# Designing a minibinder for a DUF29 domain-containing protein

Target: MEELLELRQFLEQGKIHEALLLVDELEEMSLSDKINKIDSYGVILLIHLIKQKAEKRSTRSWDVSIENTVREINKINKRRKSGGFYLNQAELIDILQQGYQVALKRAALEAFEGRYEAQELAAMVDQQETLTEALKLIQQ

Starting binder: HSAAYYFRQAMRVLEGLEAVDAAMEAAKEMISESEDGEEEEELEDRLDALEDEMLALLKMMRRLLKKLIKSQ

Predicted complex (target, then binder):
């Protein structure tokens, strides 16, 4: 990692304030990577919840996908060393809300065998109920 | 403690960061080469644990650097 080489150089040169700024940047980059992973899994979770609500049914495959996605989100969000979680409830709902439109468009390709456009599918599914359900599943 | 103490501790944490980074790069390479879903899942878990360790070391480094600045 080039940034660790730069950190070593700052420390060896006695540039401690520059080293501290770089440490802050590295931590932000690592947290950003976790957020991106949670966002990706969150979209998958929402796709399946939207399909369930629109079609008023579920399948074993959809149930397993939901369960696996919730498990993955919690694994990424758990602080293994200090305990607790990286993202709180408000941060999780923000991520899910930002991903909802993508999830809706992707769900429209699958729900009812692709019969409806995303806008038509949106009329069948309450967004806030779906987001609330997703958050409830993540936090159990 | 002295500035020299905090600097030495910072260099030890840096060595830890470098070791964790190397382990993460090795895990990523093994994931890209894996054709076994169970093996890949285990490597992903290992990578997640290494990322958490990286964050813990970075927090420790921040504390040491702040103390180093204060001790100067």
């Amino acid at each position: 990692m080039e940034e660790l080489l730069e950190l070593r150089q700052f420390l060896e040169q006695g540039k401690i304030h520059e080293a501290l700024l770089l440490v802050d940047e590295l931590e932000e980059m690592s947290l950003s990577d976790k957020i991106n992973k949670i966002d990706s899994y969150g979209v998958i979770l929402l796709i399946h919840l939207i399909k369930q609500k629109a079609e008023k049914r579920s399948t074993r495959s959809w149930d397993v996908s939901i369960e696996n996605t919730v498990r993955e989100i919690n694994k990424i969000n758990k602080r293994r060393k200090s305990g607790g979680f990286y993202l709180n409830q408000a941060e999780l709902i923000d991520i899910l809300q930002q991903g909802y439109q993508v999830a809706l468009k992707r769900a429209a390709l699958e729900a009812f065998e692709g019969r409806y456009e995303a806008q038509e599918l949106a009329a069948m599914v309450d967004q806030q109920e779906t987001l609330t359900e997703a958050l409830k599943l993540i936090q159990q | 403690h002295s500035a020299a103490y905090y600097f030495r501790q910072a260099m030890r944490v840096l060595e830890g960061l470098e070791a964790v980074d190397a382990a993460m790069e090795a895990a990523k390479e093994m994931i890209s080469e894996s054709e076994d879903g169970e093996e890949e899942e285990e490597l992903e878990d290992r990578l997640d644990a290494l990322e958490d360790e990286m964050l813990a070391l970075l927090k420790m480094m921040r504390r040491l650097l702040k103390k180093l600045i204060k001790s100067q």

All structures and binding effects here are computed estimates, untested by experiment.

## E51V+L55T+R62K

In this mutant, the binder's predicted hold on the target is essentially unchanged. Binder T55 gives up leucine's packing against target E27, S30 and Y86, while V51 stays peripheral. Binder K62 keeps arginine's salt bridges to target D24 and E27, suggesting that either positive side chain serves.

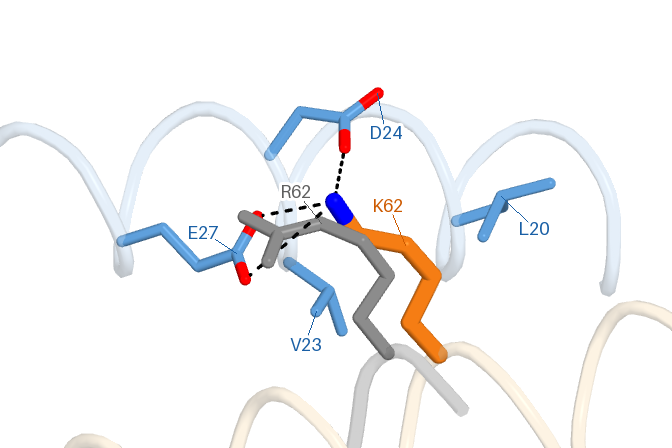
R62K near target L20, D24 and E27, with the old side chain gray, the new one orange and target residues blue. Dashes in these pictures mark polar contacts in a single prediction; some don't hold up in repeat predictions, and the text doesn't count them.

## F7P+L14F+L58R+I69Y

Judged against the incumbent, the best design so far, this mutant's predicted binding is far worse. No reliable complex emerges, so explanations are tentative. All four original side chains pack against the target. Proline may disrupt the binder's first helix, and arginine brings charge toward target V23 and L26.

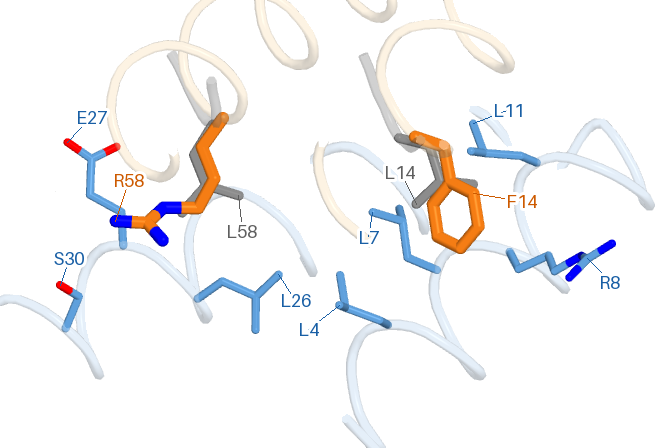
L14F and L58R with target L7, L11, L26 and E27.

## E29K+D48N+E51S

Per the model, this mutant probably boosts affinity, and it becomes the incumbent. Binder D48 only grazes target R80, whereas N48 packs against it and hydrogen-bonds to target K34 and the K75 backbone. An amide can both donate and accept hydrogen bonds, which may explain the gain, though N48 is not tested alone. Binder K29 and S51 make little or no contact.

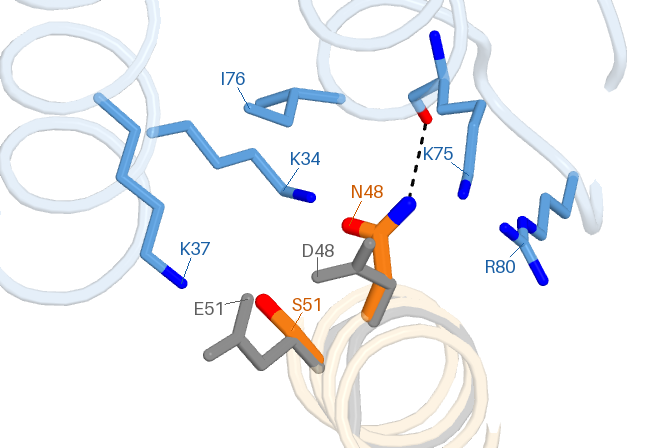
D48N and E51S with target K34, K75 and R80.

## M11N+D45E+D52I+L58Y

These substitutions send predicted binding down relative to the incumbent. Binder I52 loses aspartate's salt bridges to target K34 and R80 and its hydrogen bond to Y86, a plausible cost in this basic patch. Binder N11 largely releases target L11, Y58 shifts from target V23 toward S30, and E45 still pairs with target K75.

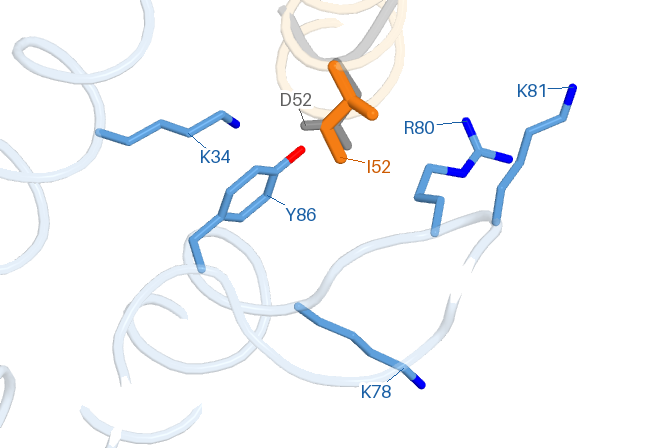
D52I with target K34, R80 and Y86.

## L14K+E18R+R62L

What this mutant does, in the model, is sharply reduce binding, leaving no trustworthy pose. Binder K14 would put charge beside target L7 and R8, R18 would face that same arginine, and L62 cannot form salt bridges with target D24 and E27. Their separate costs are unknown.

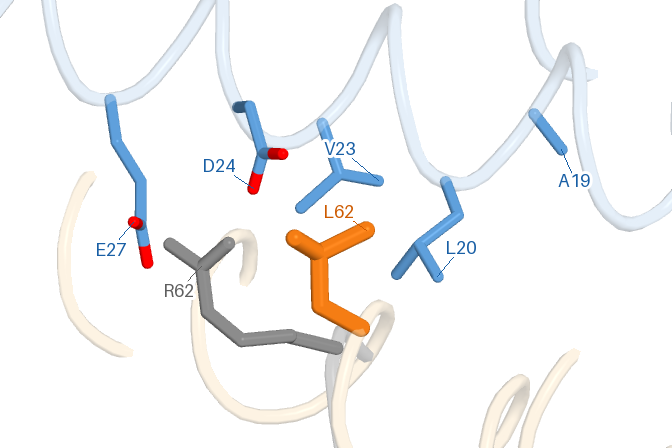
R62L, laid onto the earlier design's pose, with target L20, D24 and E27.

## E15K+A49V+L55V

Once these substitutions are made, the modeled interaction is about as strong as the incumbent's. The smaller binder V55 retains target Y86 but stops packing against E27, S30 and K34. A new hydrogen bond from binder S51 to target K34 may compensate. Binder positions 15 and 49 remain marginal.

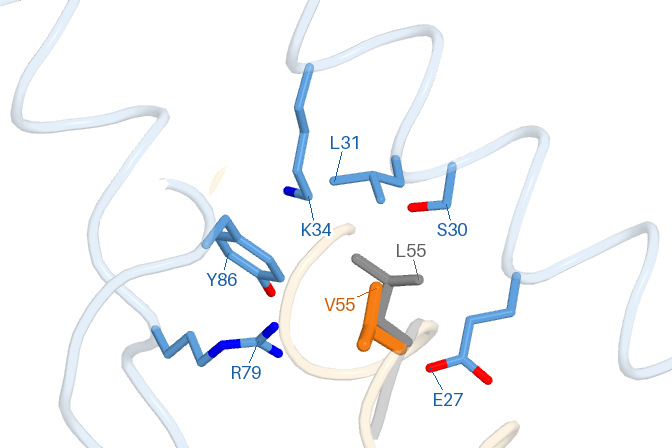
L55V with target E27, S30, K34 and Y86.

## N48Q+L58K+K59Y

In this mutant, the predicted hold on the target is much weaker. Binder Q48 loses both of asparagine's hydrogen bonds, perhaps because it is too long. Binder K58 hydrogen-bonds to target S30 but abandons hydrophobic V23, and Y59 merely brushes target E27.

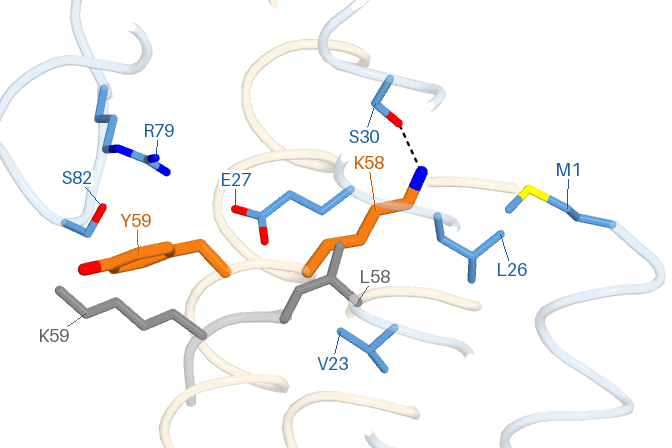
L58K and K59Y with target V23, L26, E27 and S30.

## F7A+L55I+K59E

Compared with the incumbent, this mutant is predicted to bind better, and it takes over. Binder E59 forms a salt bridge with target R79, which lysine would tend to repel, making the charge reversal a plausible contributor. Binder I55 keeps target S30, K34 and Y86. Binder A7 loses target L11, so that phenylalanine contact appears dispensable.

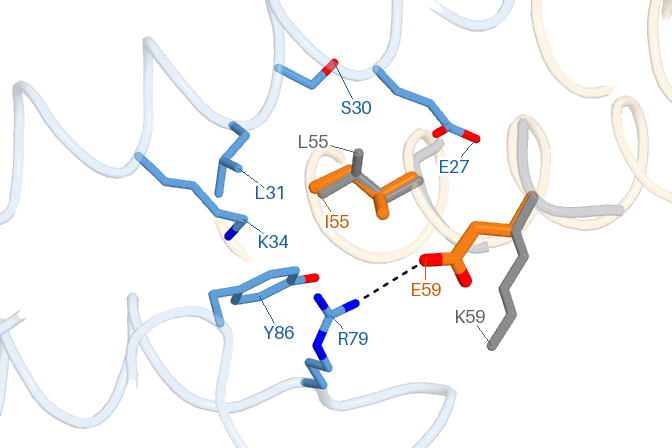
L55I and K59E with target S30, K34, R79 and Y86.

## E25S+M54F+M61Q

Per the model, these substitutions probably leave affinity about the same. Binder F54 gains packing against target L4, while Q61 keeps target V23 but loses L11, so the changes may cancel. Binder position 25 has no lasting contact either way.

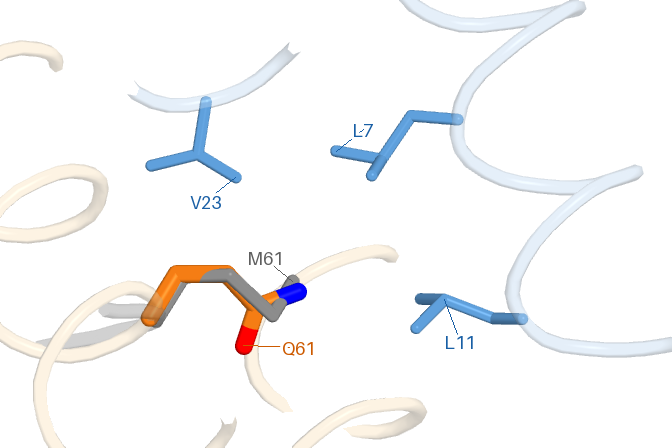
M61Q with target L7, L11 and V23.

## L17P+D21N+E53R+I69R

With this mutant, predicted binding is far down on the incumbent. Binder P17 still touches target L4 but may distort its own helix, and N21 loses the hydrogen bond to the target M1 backbone. Binder R53 sets positive charge beside target K81, while R69 gives up packing against target I16 and H17.

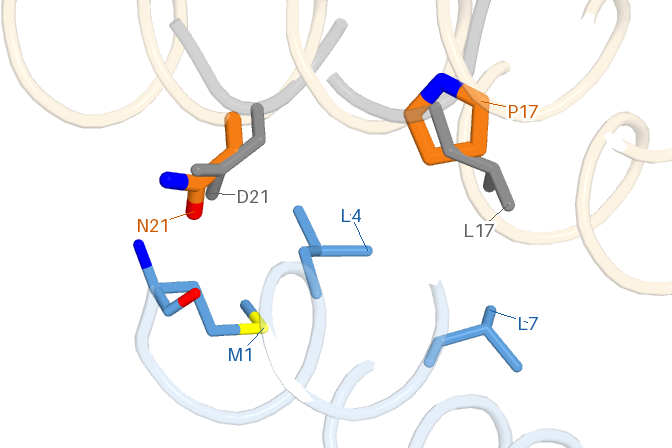
D21N and L17P with target M1, L4 and L7.

## E15M+L17I+N48F+D52G

The modeled effect here is to reduce binding greatly. Binder F48 and G52 lose the hydrogen bonds and salt bridges to target K34, K75, R80 and Y86, the likely cause, since neither has a polar side chain. Binder I17 still packs against target L4, and M15 stays peripheral.

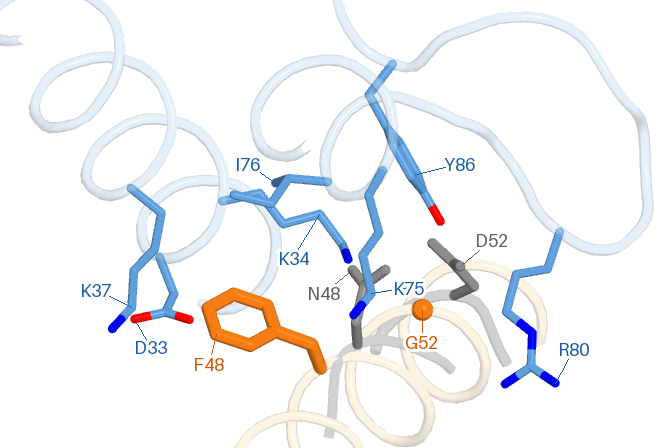
N48F and D52G with target K34, K75, R80 and Y86.

## L14M+L17I+D45E+I55V

After these conservative substitutions, the predicted interaction is roughly preserved. Binder M14 additionally reaches target L4, I17 keeps it, and E45 adds a salt bridge to target R80. Binder V55 packs only against target Y86. Binder N48 loses its hydrogen bonds, but new ones from S51 and D52 may offset that.

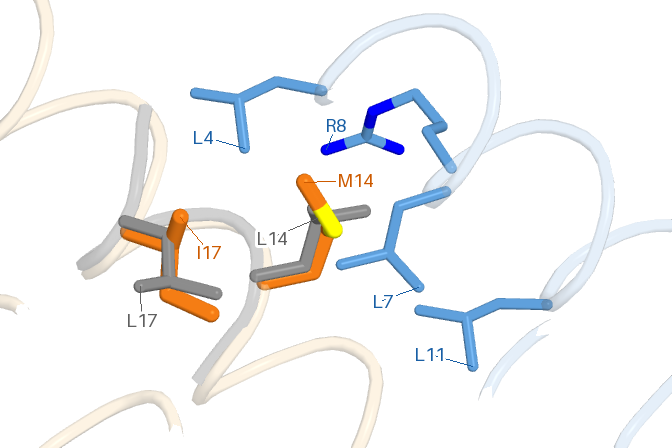
L14M and L17I with target L4, L7, R8 and L11.

## E18D+N48G+D52E

This mutant's computed hold on the target is far weaker. Binder D18 still pairs with target R8, but G48 loses asparagine's contacts. The longer binder E52 engages target R80 and K81 while losing K34 and Y86, suggesting that charge alone is insufficient here.

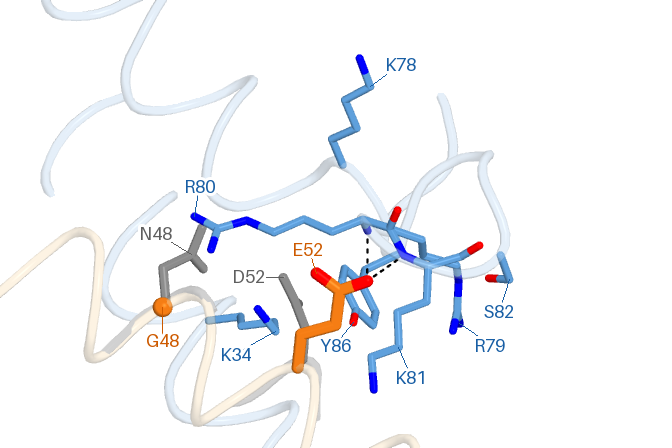
D52E and N48G with target K34, R80, K81 and Y86.

## E18R+A49Q+L68I

Set against the incumbent, this mutant's predicted binding is about equivalent. Binder R18 trades the salt bridge to target R8 for like-charge proximity and packing against L4, so that bridge seems nonessential. Binder I68 keeps target I16, and Q49 only skims target R80.

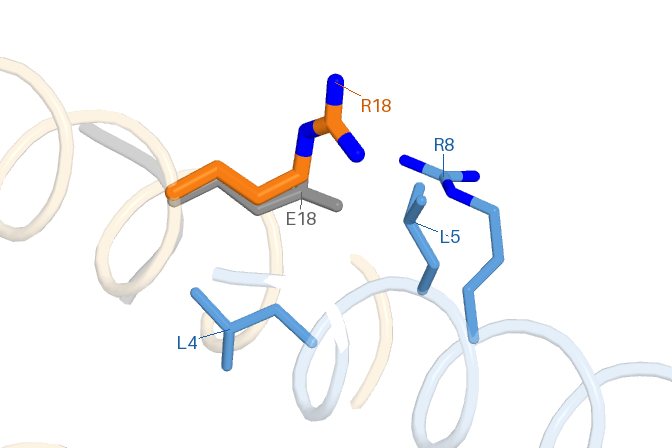
E18R with target L4, L5 and R8.

## E41Q+E53D+L58Y+S71L

Per the model, this mutant probably raises affinity, making it the incumbent. Binder Q41 removes a negative charge near target E72, and D53 forms a salt bridge with target K81, which glutamate hardly reaches. Both may help. Binder Y58 retains target V23, L26 and E27, and L71 makes no stable contact. L58Y also appears in an earlier, weaker mutant, so its own effect is unresolved.

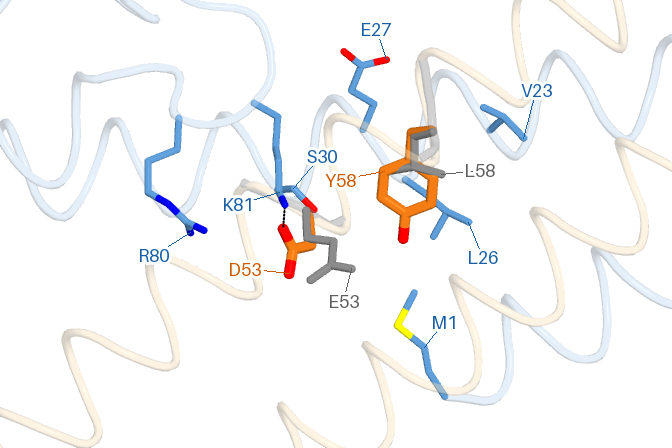
L58Y and E53D with target V23, L26, E27 and K81.

## D45R+N48R+L65Q+L68I

These substitutions leave predicted binding far below the incumbent's. Binder R45 loses the salt bridge to target K75. Binder R48 pairs with target E72 but forfeits asparagine's hydrogen bonds and brings like charge to K75. Binder I68 keeps target I16, whereas polar Q65 loses it, plausibly weakening this hydrophobic patch.

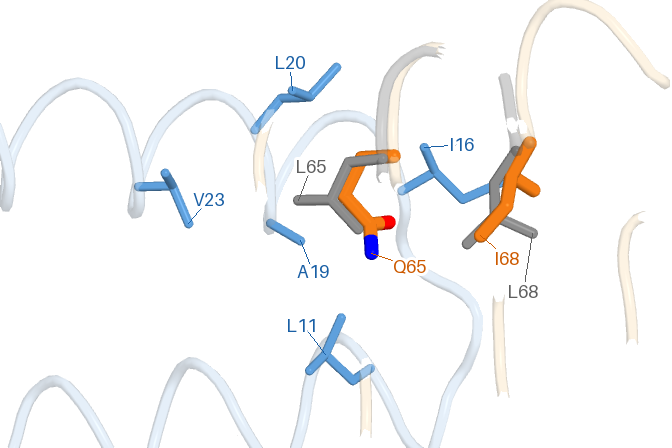
L65Q and L68I with target I16, A19 and L20.

## What this target wants

The best design, predicted to bind far better than the start, carries F7A+E29K+E41Q+D48N+E51S+E53D+L55I+L58Y+K59E+S71L: HSAAYYARQAMRVLEGLEAVDAAMEAAKKMISESEDGEEEQELEDRLNALSDDMIALYEMMRRLLKKLIKLQ

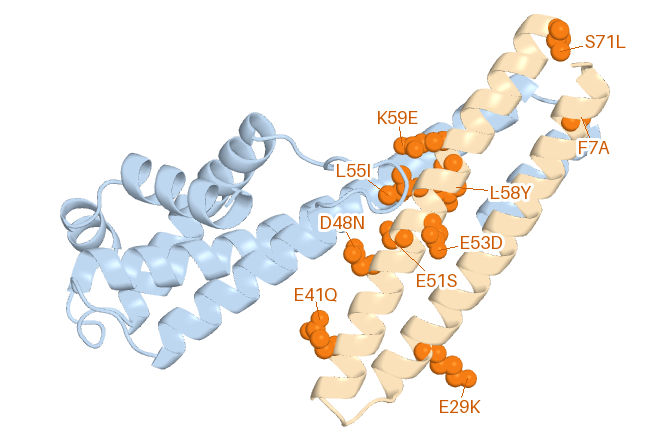
The final complex, target pale blue and binder pale orange, with side chains that differ from the start as orange spheres.

The predictions favor short polar side chains against the target's basic patch: binder N48 for target K34 and K75, and binder D52 for target K34, R80 and Y86. Every mutant replacing either fares worse, although always alongside other substitutions. Acids at binder 45, 53 and 59 complement target K75, K81 and R79, while a positive residue at binder 62 suits target D24 and E27.

Elsewhere, the models favor hydrophobic packing: binder 14 and 17 against target L4, L7 and L11; leucine or tyrosine at binder 58 against target V23 and L26; and binder 65, 68 and 69 around target I16 and L20. Binder 18, 55 and 61 appear more tolerant. The predictions argue against proline within the helices, charge at the hydrophobic contacts, and arginine at binder 45, 48 or 53, facing the target's basic patch.